The target was a UDP-N-acetylglucosamine kinase from Actinomycetes. Its site combined two loop regions and a helix, with aromatic and aliphatic side chains bordered by charged ones.

Target sequence: MSRNEFAVFINGSYGVGKSSALDHVADLMAAARRPFSVMDVDWFHRSWPPAAEDPANVLTEAKNMSAVWQNYRATGTRNLVVSGVIASIRDQARYAEAFDLRIRSVRLVASEEVTRMRLAARYSNDQGLSLDWHLERFQELSESIAQAGLDELVIDTSLLSPAAVAESICEHFDLVGQVS

Starting minibinder, 70 residues: LEEEIDKAVARLAKHNPNISEEEIRAVVEEFVRLYGDSPGSAPGYENLLLFFREKMGDRASPATRPFAKR

In silico complex, binder last:
Amino acid sequence: MSRNEFAVFINGSYGVGKSSALDHVADLMAAARRPFSVMDVDWFHRSWPPAAEDPANVLTEAKNMSAVWQNYRATGTRNLVVSGVIASIRDQARYAEAFDLRIRSVRLVASEEVTRMRLAARYSNDQGLSLDWHLERFQELSESIAQAGLDELVIDTSLLSPAAVAESICEHFDLVGQVS
Amino acid sequence: LEEEIDKAVARLAKHNPNISEEEIRAVVEEFVRLYGDSPGSAPGYENLLLFFREKMGDRASPATRPFAKR
């Protein structure tokens, strides 16, 4: 039986707190002495210029993440936790193939007000175009993720600390075990 | 596609007041021709900004830097 039967995917639109949740899941697993590896998909597709056949670096991203996961899993049995965006069955299949694992995802959501506040805090004053782009796009992406219907848990992060969000994720996927 | 081009032109024009909308549109249209219809994802928009900065050089506003502070 494979010890890495599935990867946990922290899914959600821009500004809902995915990176903070990922960090806190890692903190909780470390404290519980549960082996893990984490990835943020954003670090695997940022490359310019792209190859002609892969203008958005989607194929490059998948190859990078596959190779990195193979290196991680070679160091010992562990859980994989990933943050990014799955907005379609095609996205989910691409990650499942890259990791050779079933993908189980949780969707983080936040109110419009909280999302706008978090996005504004993320971008420096001289990145106004990037801020504008994300402010214009986060609702549409959130709707697409919801319509895909691929997440097995939905967590509203609007009034929860990153630690509380991470605790809910770890409980649902049994990432830290029963410690009582 | 045409709606996404119009939106990209509008955003770039807002943040680059010293570059004409006509010039901006030409760059955006060239990007789409060379790299196709990106799926509306963050990587596609980031690549457009990198292309724009490559084409415009020092004329491009600092506001067109694509990557978020972490």

Binder helices 1 and 3 met target L129 and W133, helices 2 and 3 met the target loop carrying W48, P50 and P55, and the binder's tail ran along target D126 and Q127. All structures and binding effects here were computed rather than measured, and may be mistaken.

## Variant 1: R11M

R11M left predicted affinity essentially unchanged and was not kept. In helix 1, the arginine had formed a salt bridge with target E136 but also sat near the positive R137. Methionine still lay against target L129 and E136, so relief of repulsion may have offset the lost bridge.

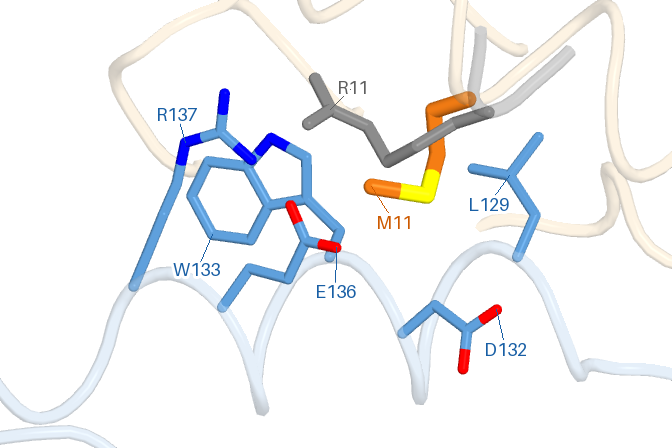
R11M beside target L129, D132, W133, E136 and R137, with the old side chain gray, the new one orange and target residues blue. The close-ups each come from a single predicted structure, whose polar contacts are dashed; the discussion ignores those that don't recur across predictions.

## Variant 2: K69R

K69R ranked level with the parent sequence and was set aside. The tail lysine had only grazed target R122 and Q127. Arginine added a salt bridge to target D126 and a backbone hydrogen bond to Q127, without evident benefit.

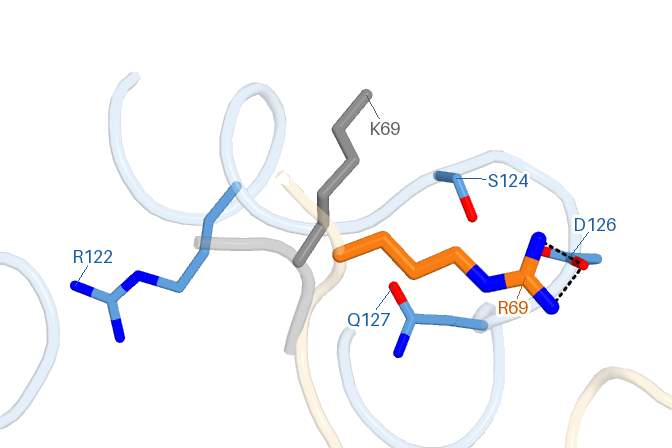
K69R with target R122, S124, D126 and Q127.

## Variant 3: L12F

L12F was predicted to be tolerated, with no gain, so leucine stayed. Both side chains reached from helix 1 to target L129, suggesting that this hydrophobic contact had room for a ring.

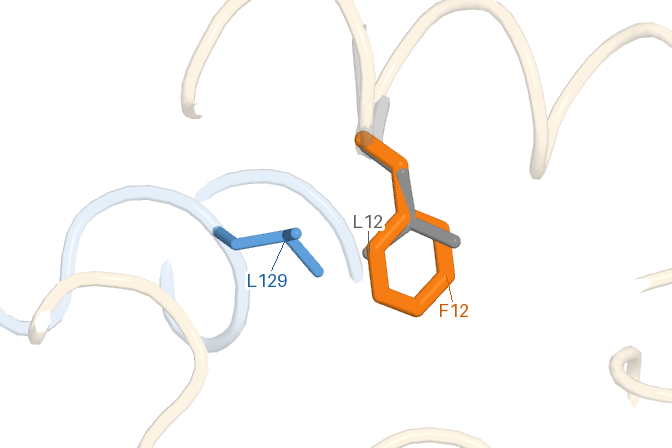
L12F next to target L129.

## Variant 4: R33A

Computed binding held steady with R33A, which was not adopted. Neither residue at this helix 2 position made lasting contact with the target.

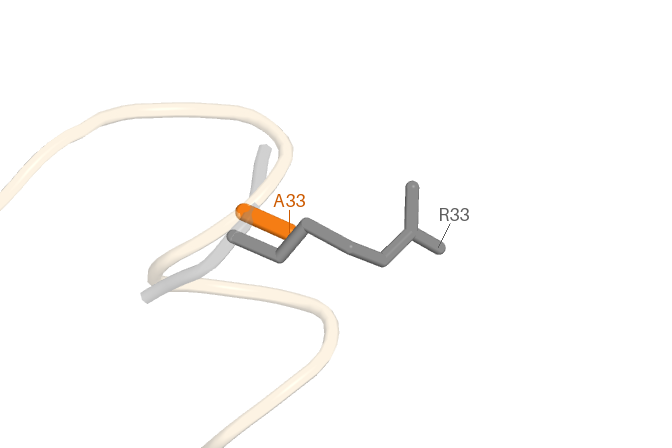
R33A, with no target residue near enough to draw.

## Variant 5: L49K

L49K ranked far worse and was discarded. The helix 3 leucine had rested on target L129, whereas the variant could not be placed reliably. The likely cause was the cost of burying a charge against a hydrophobic side chain.

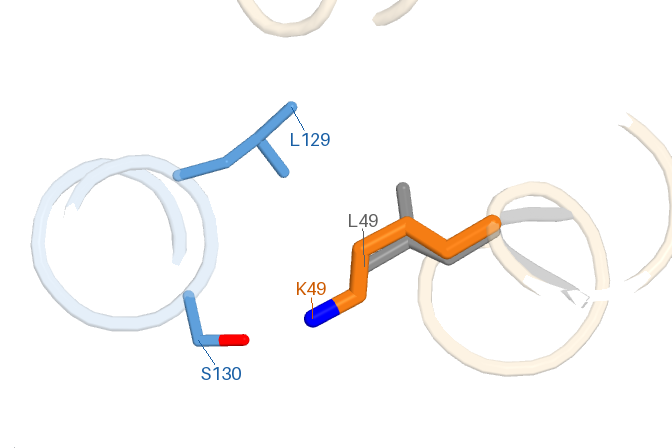
L49K laid onto the earlier design's pose, with target L129 and S130.

## Variant 6: P39F

P39F outperformed the parent sequence in silico and replaced it. The loop proline had no stable target contact, and phenylalanine only brushed target W133. Binder S38 gained contact with target P55, while binder Y45 lost its packing and hydrogen bond to target S130. Removing the rigid proline may have let the loop settle differently.

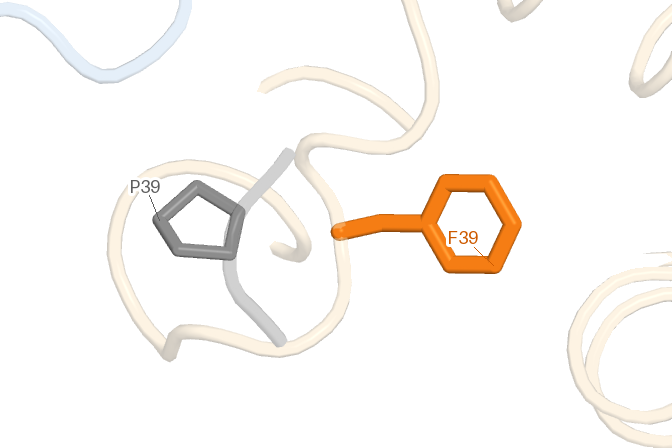
P39F, with the old binder laid onto the new pose and no target residue close enough to draw.

## Variant 7: N16L

Predicted affinity rose with N16L, and the mutation was carried forward. Neither loop residue consistently touched the target, so the effect was presumably indirect. Among other shifts, binder R11 gained packing against target L129 and binder Y45 a hydrogen bond to that leucine's backbone, while binder E46 lost its salt bridge to target R46.

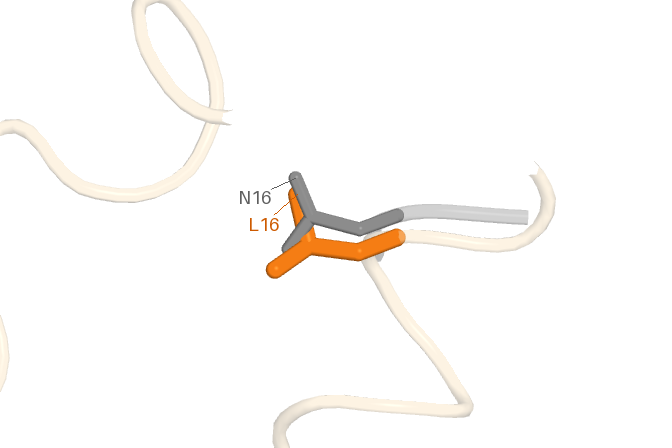
N16L, with no target residue within drawing range.

## Variant 8: R11M

On the new parent sequence, R11M again ranked about the same and was not kept. Methionine preserved the packing against target L129, D132 and W133, giving up both the bridge to E136 and the like-charge approach to R137.

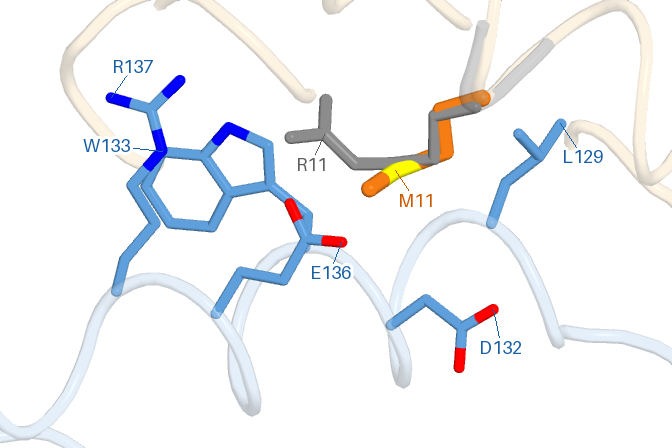
R11M among target L129, D132, W133, E136 and R137.

## Variant 9: Y35K

Y35K was predicted to be severely damaging and was rejected. From helix 2, tyrosine had spanned target W48, P50, A52 and P55, whereas lysine scarcely reached P55. Binder F51 and E54 also lost their contacts with target W48. The broad ring probably organized this patch in a way a flexible, charged chain could not.

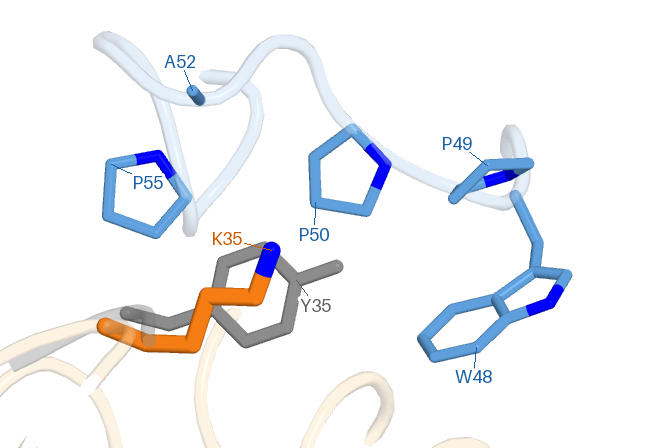
Y35K facing target W48, P49, P50, A52 and P55.

## Variant 10: K14Q

K14Q made little difference to computed binding, and lysine stayed. Its salt bridge from helix 1 to target D132 disappeared, and glutamine found no steady partner. Ion pairs in contact with water often contribute little, which may have applied here.

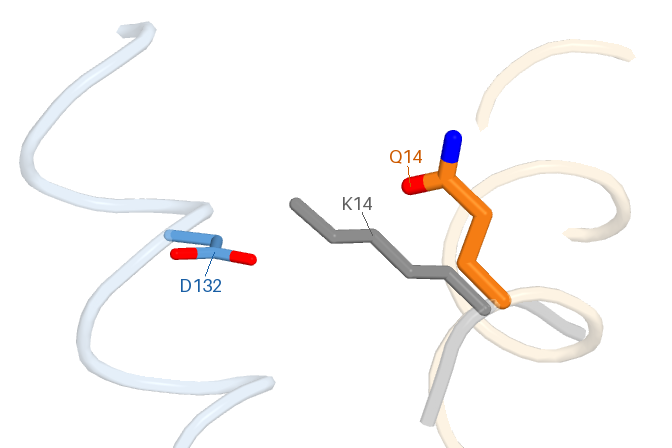
K14Q near target D132.

## Variant 11: Y45F

Y45F matched the parent sequence in silico and was not adopted. The helix 3 ring still lay against target L129 and W133 and now touched S130, but the hydrogen bond to the L129 backbone was gone. The hydroxyl therefore seemed dispensable.

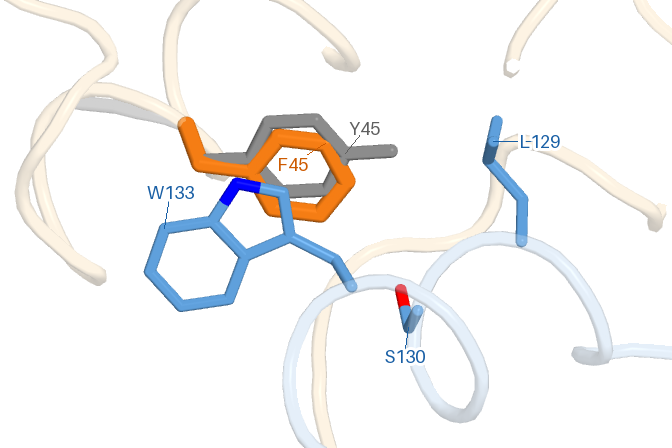
Y45F with target L129, S130 and W133.

## Variant 12: R11K and L50R

Together, R11K and L50R lowered predicted affinity, and both were dropped. Lysine kept the bridge to target E136 but lost the packing against L129, D132 and W133. In helix 3, arginine still contacted target W48, though it brought charge to a hydrophobic contact. Either mutation could have been responsible.

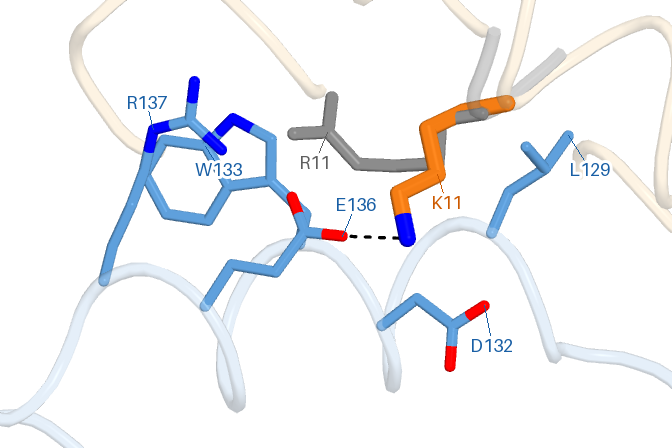
R11K with target L129, D132, W133, E136 and R137.

## Variant 13: L12F

This time L12F ranked better, and it joined the parent sequence. Phenylalanine again took over leucine's contact with target L129. Binder N47 gained contact with target P50, and binder T64 lost its own with target L129. The earlier neutral result suggested a dependence on P39F, N16L or both, though the contacts did not show how.

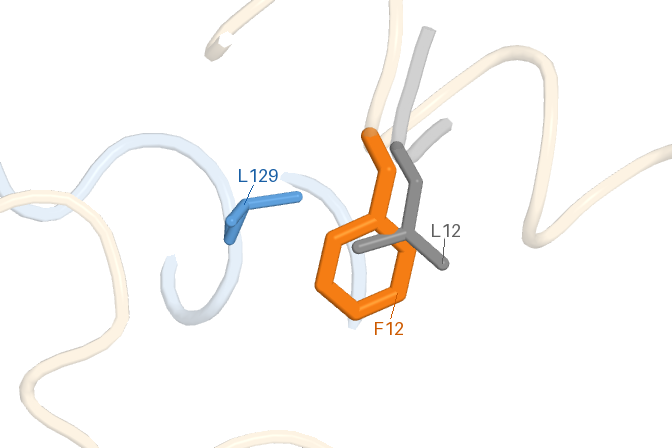
L12F beside target L129.

## Variant 14: H15Y

H15Y was predicted to be neutral and was not carried forward. Like the helix 1 histidine, tyrosine covered target G128 and L129 and hydrogen-bonded to D132, although it lacked the bond to the G128 backbone. Either polar ring apparently served.

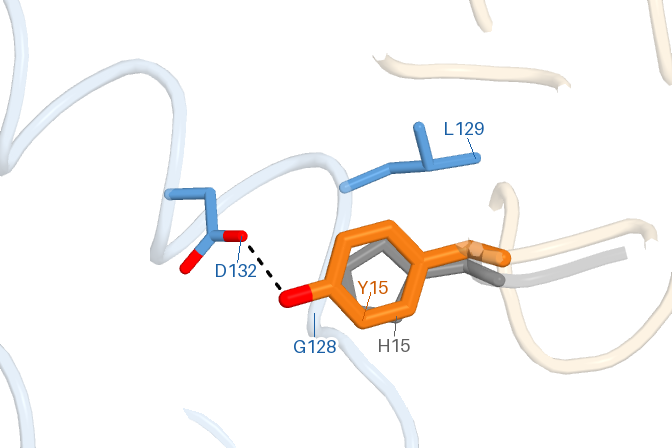
H15Y with target G128, L129 and D132.

## Variant 15: R11Y and H15M

Computed binding went down sharply with R11Y and H15M, and the pair was rejected. Both new residues touched target L129, but the old polar links to target G128, D132 and E136 were lost. The pose shifted, separating binder F12 from target L129 and breaking the salt bridges of binder E4 and K14, although binder K7 gained one with target E140. Helix 1 may have lost the bonds that held its register, but neither mutation was tested alone.

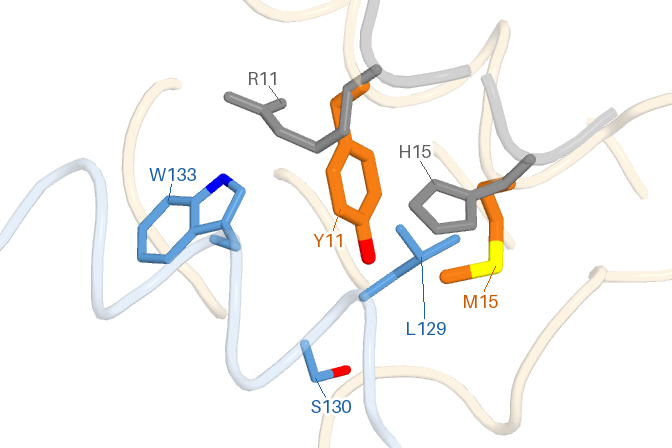
R11Y and H15M with target L129, S130 and W133, the old binder laid onto the new pose.

## Variant 16: R11S and P62H

The combination of R11S and P62H was predicted to be advantageous, and both were kept. Serine gave up arginine's packing and salt bridge, only skimming target L129. In the tail, proline had rested on target D126, whereas histidine lightly touched N125, D126 and Q127. Nearby, binder A63 and T64 gained backbone-to-backbone hydrogen bonds with target L129 and D126, respectively. A better-seated tail may have outweighed the hydrogen bonds lost by binder H15 and Y45, though neither mutation could be credited alone.

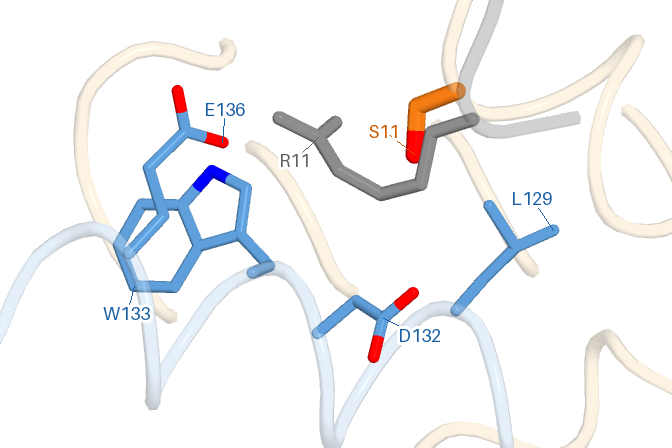
R11S with target L129, D132, W133 and E136.

## Variant 17: R65S

R65S underperformed in silico, so arginine stayed. It had tied the tail to the target through a salt bridge with D126 and hydrogen bonds to S124 and Q127. Serine contacted only target Q127 and S130, and the new backbone bonds of binder A63 and T64 disappeared, suggesting that arginine had anchored its neighbours too.

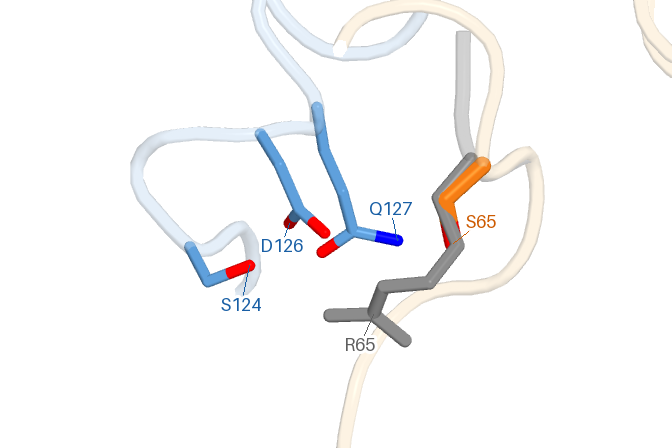
R65S alongside target S124, D126 and Q127.

## Variant 18: N47D

Predicted affinity fell steeply with N47D, which was discarded. Aspartate retained the packing from helix 3 against target W48 and P50, but its hydrogen bond went to the backbone of target A56 instead of P55. Binder Y35 lost contact with target W48 and P55, and binder E54 lost its hydrogen bond to that tryptophan. Asparagine can donate to a backbone carbonyl and charged aspartate cannot, which may have unsettled this largely nonpolar patch.

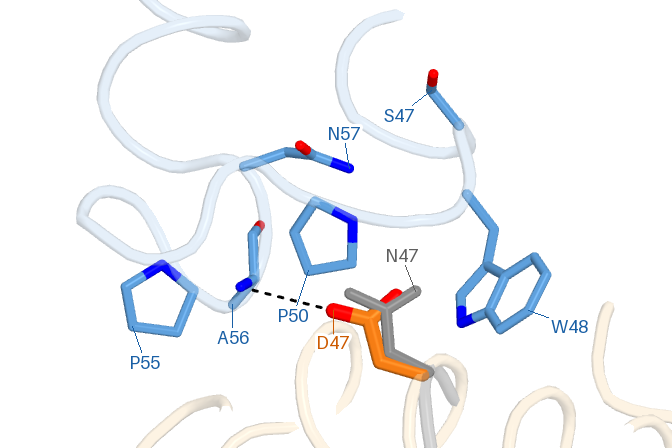
N47D with target S47, W48, P50, P55, A56 and N57.

## The final design

The best design was variant 16, carrying R11S, L12F, N16L, P39F and P62H. It ranked far better than the start, and its interface was predicted with confidence.

Final sequence: LEEEIDKAVASFAKHLPNISEEEIRAVVEEFVRLYGDSFGSAPGYENLLLFFREKMGDRASHATRPFAKR

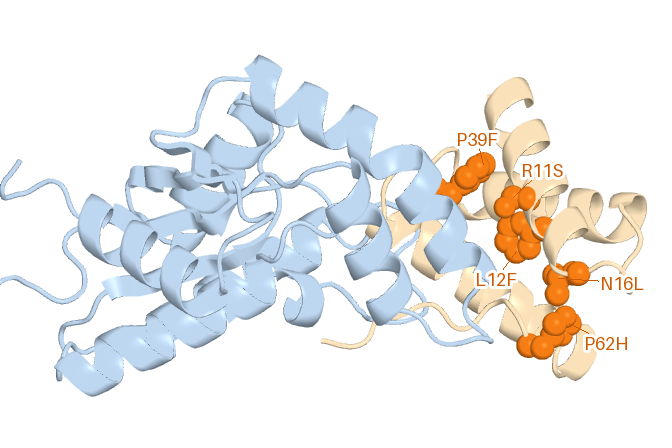
The final complex, with the target pale blue, the binder pale orange and side chains that differ from the start as orange spheres.

At the target's W48 loop, the predictions favored an aromatic ring at binder position 35 and a neutral hydrogen-bond donor at 47, with hydrophobic L50 and F51 alongside. Around target L129 and W133, they favored leucine at binder position 49 and, in the later background, phenylalanine at 12. They accepted either tyrosine or phenylalanine at 45, and histidine or tyrosine at 15. Along target D126 and Q127, they favored a tail paired through its backbone and held by arginine at 65. Hydrophobic residues at binder positions 16 and 39 also helped, despite little direct contact.

The salt bridges from binder positions 11 and 14 appeared expendable, and an extra one from 69 brought no predicted gain. The changes to avoid were R11Y combined with H15M, R11K combined with L50R, and new charges at binder positions 35, 47 or 49, where the target presented mostly nonpolar surface.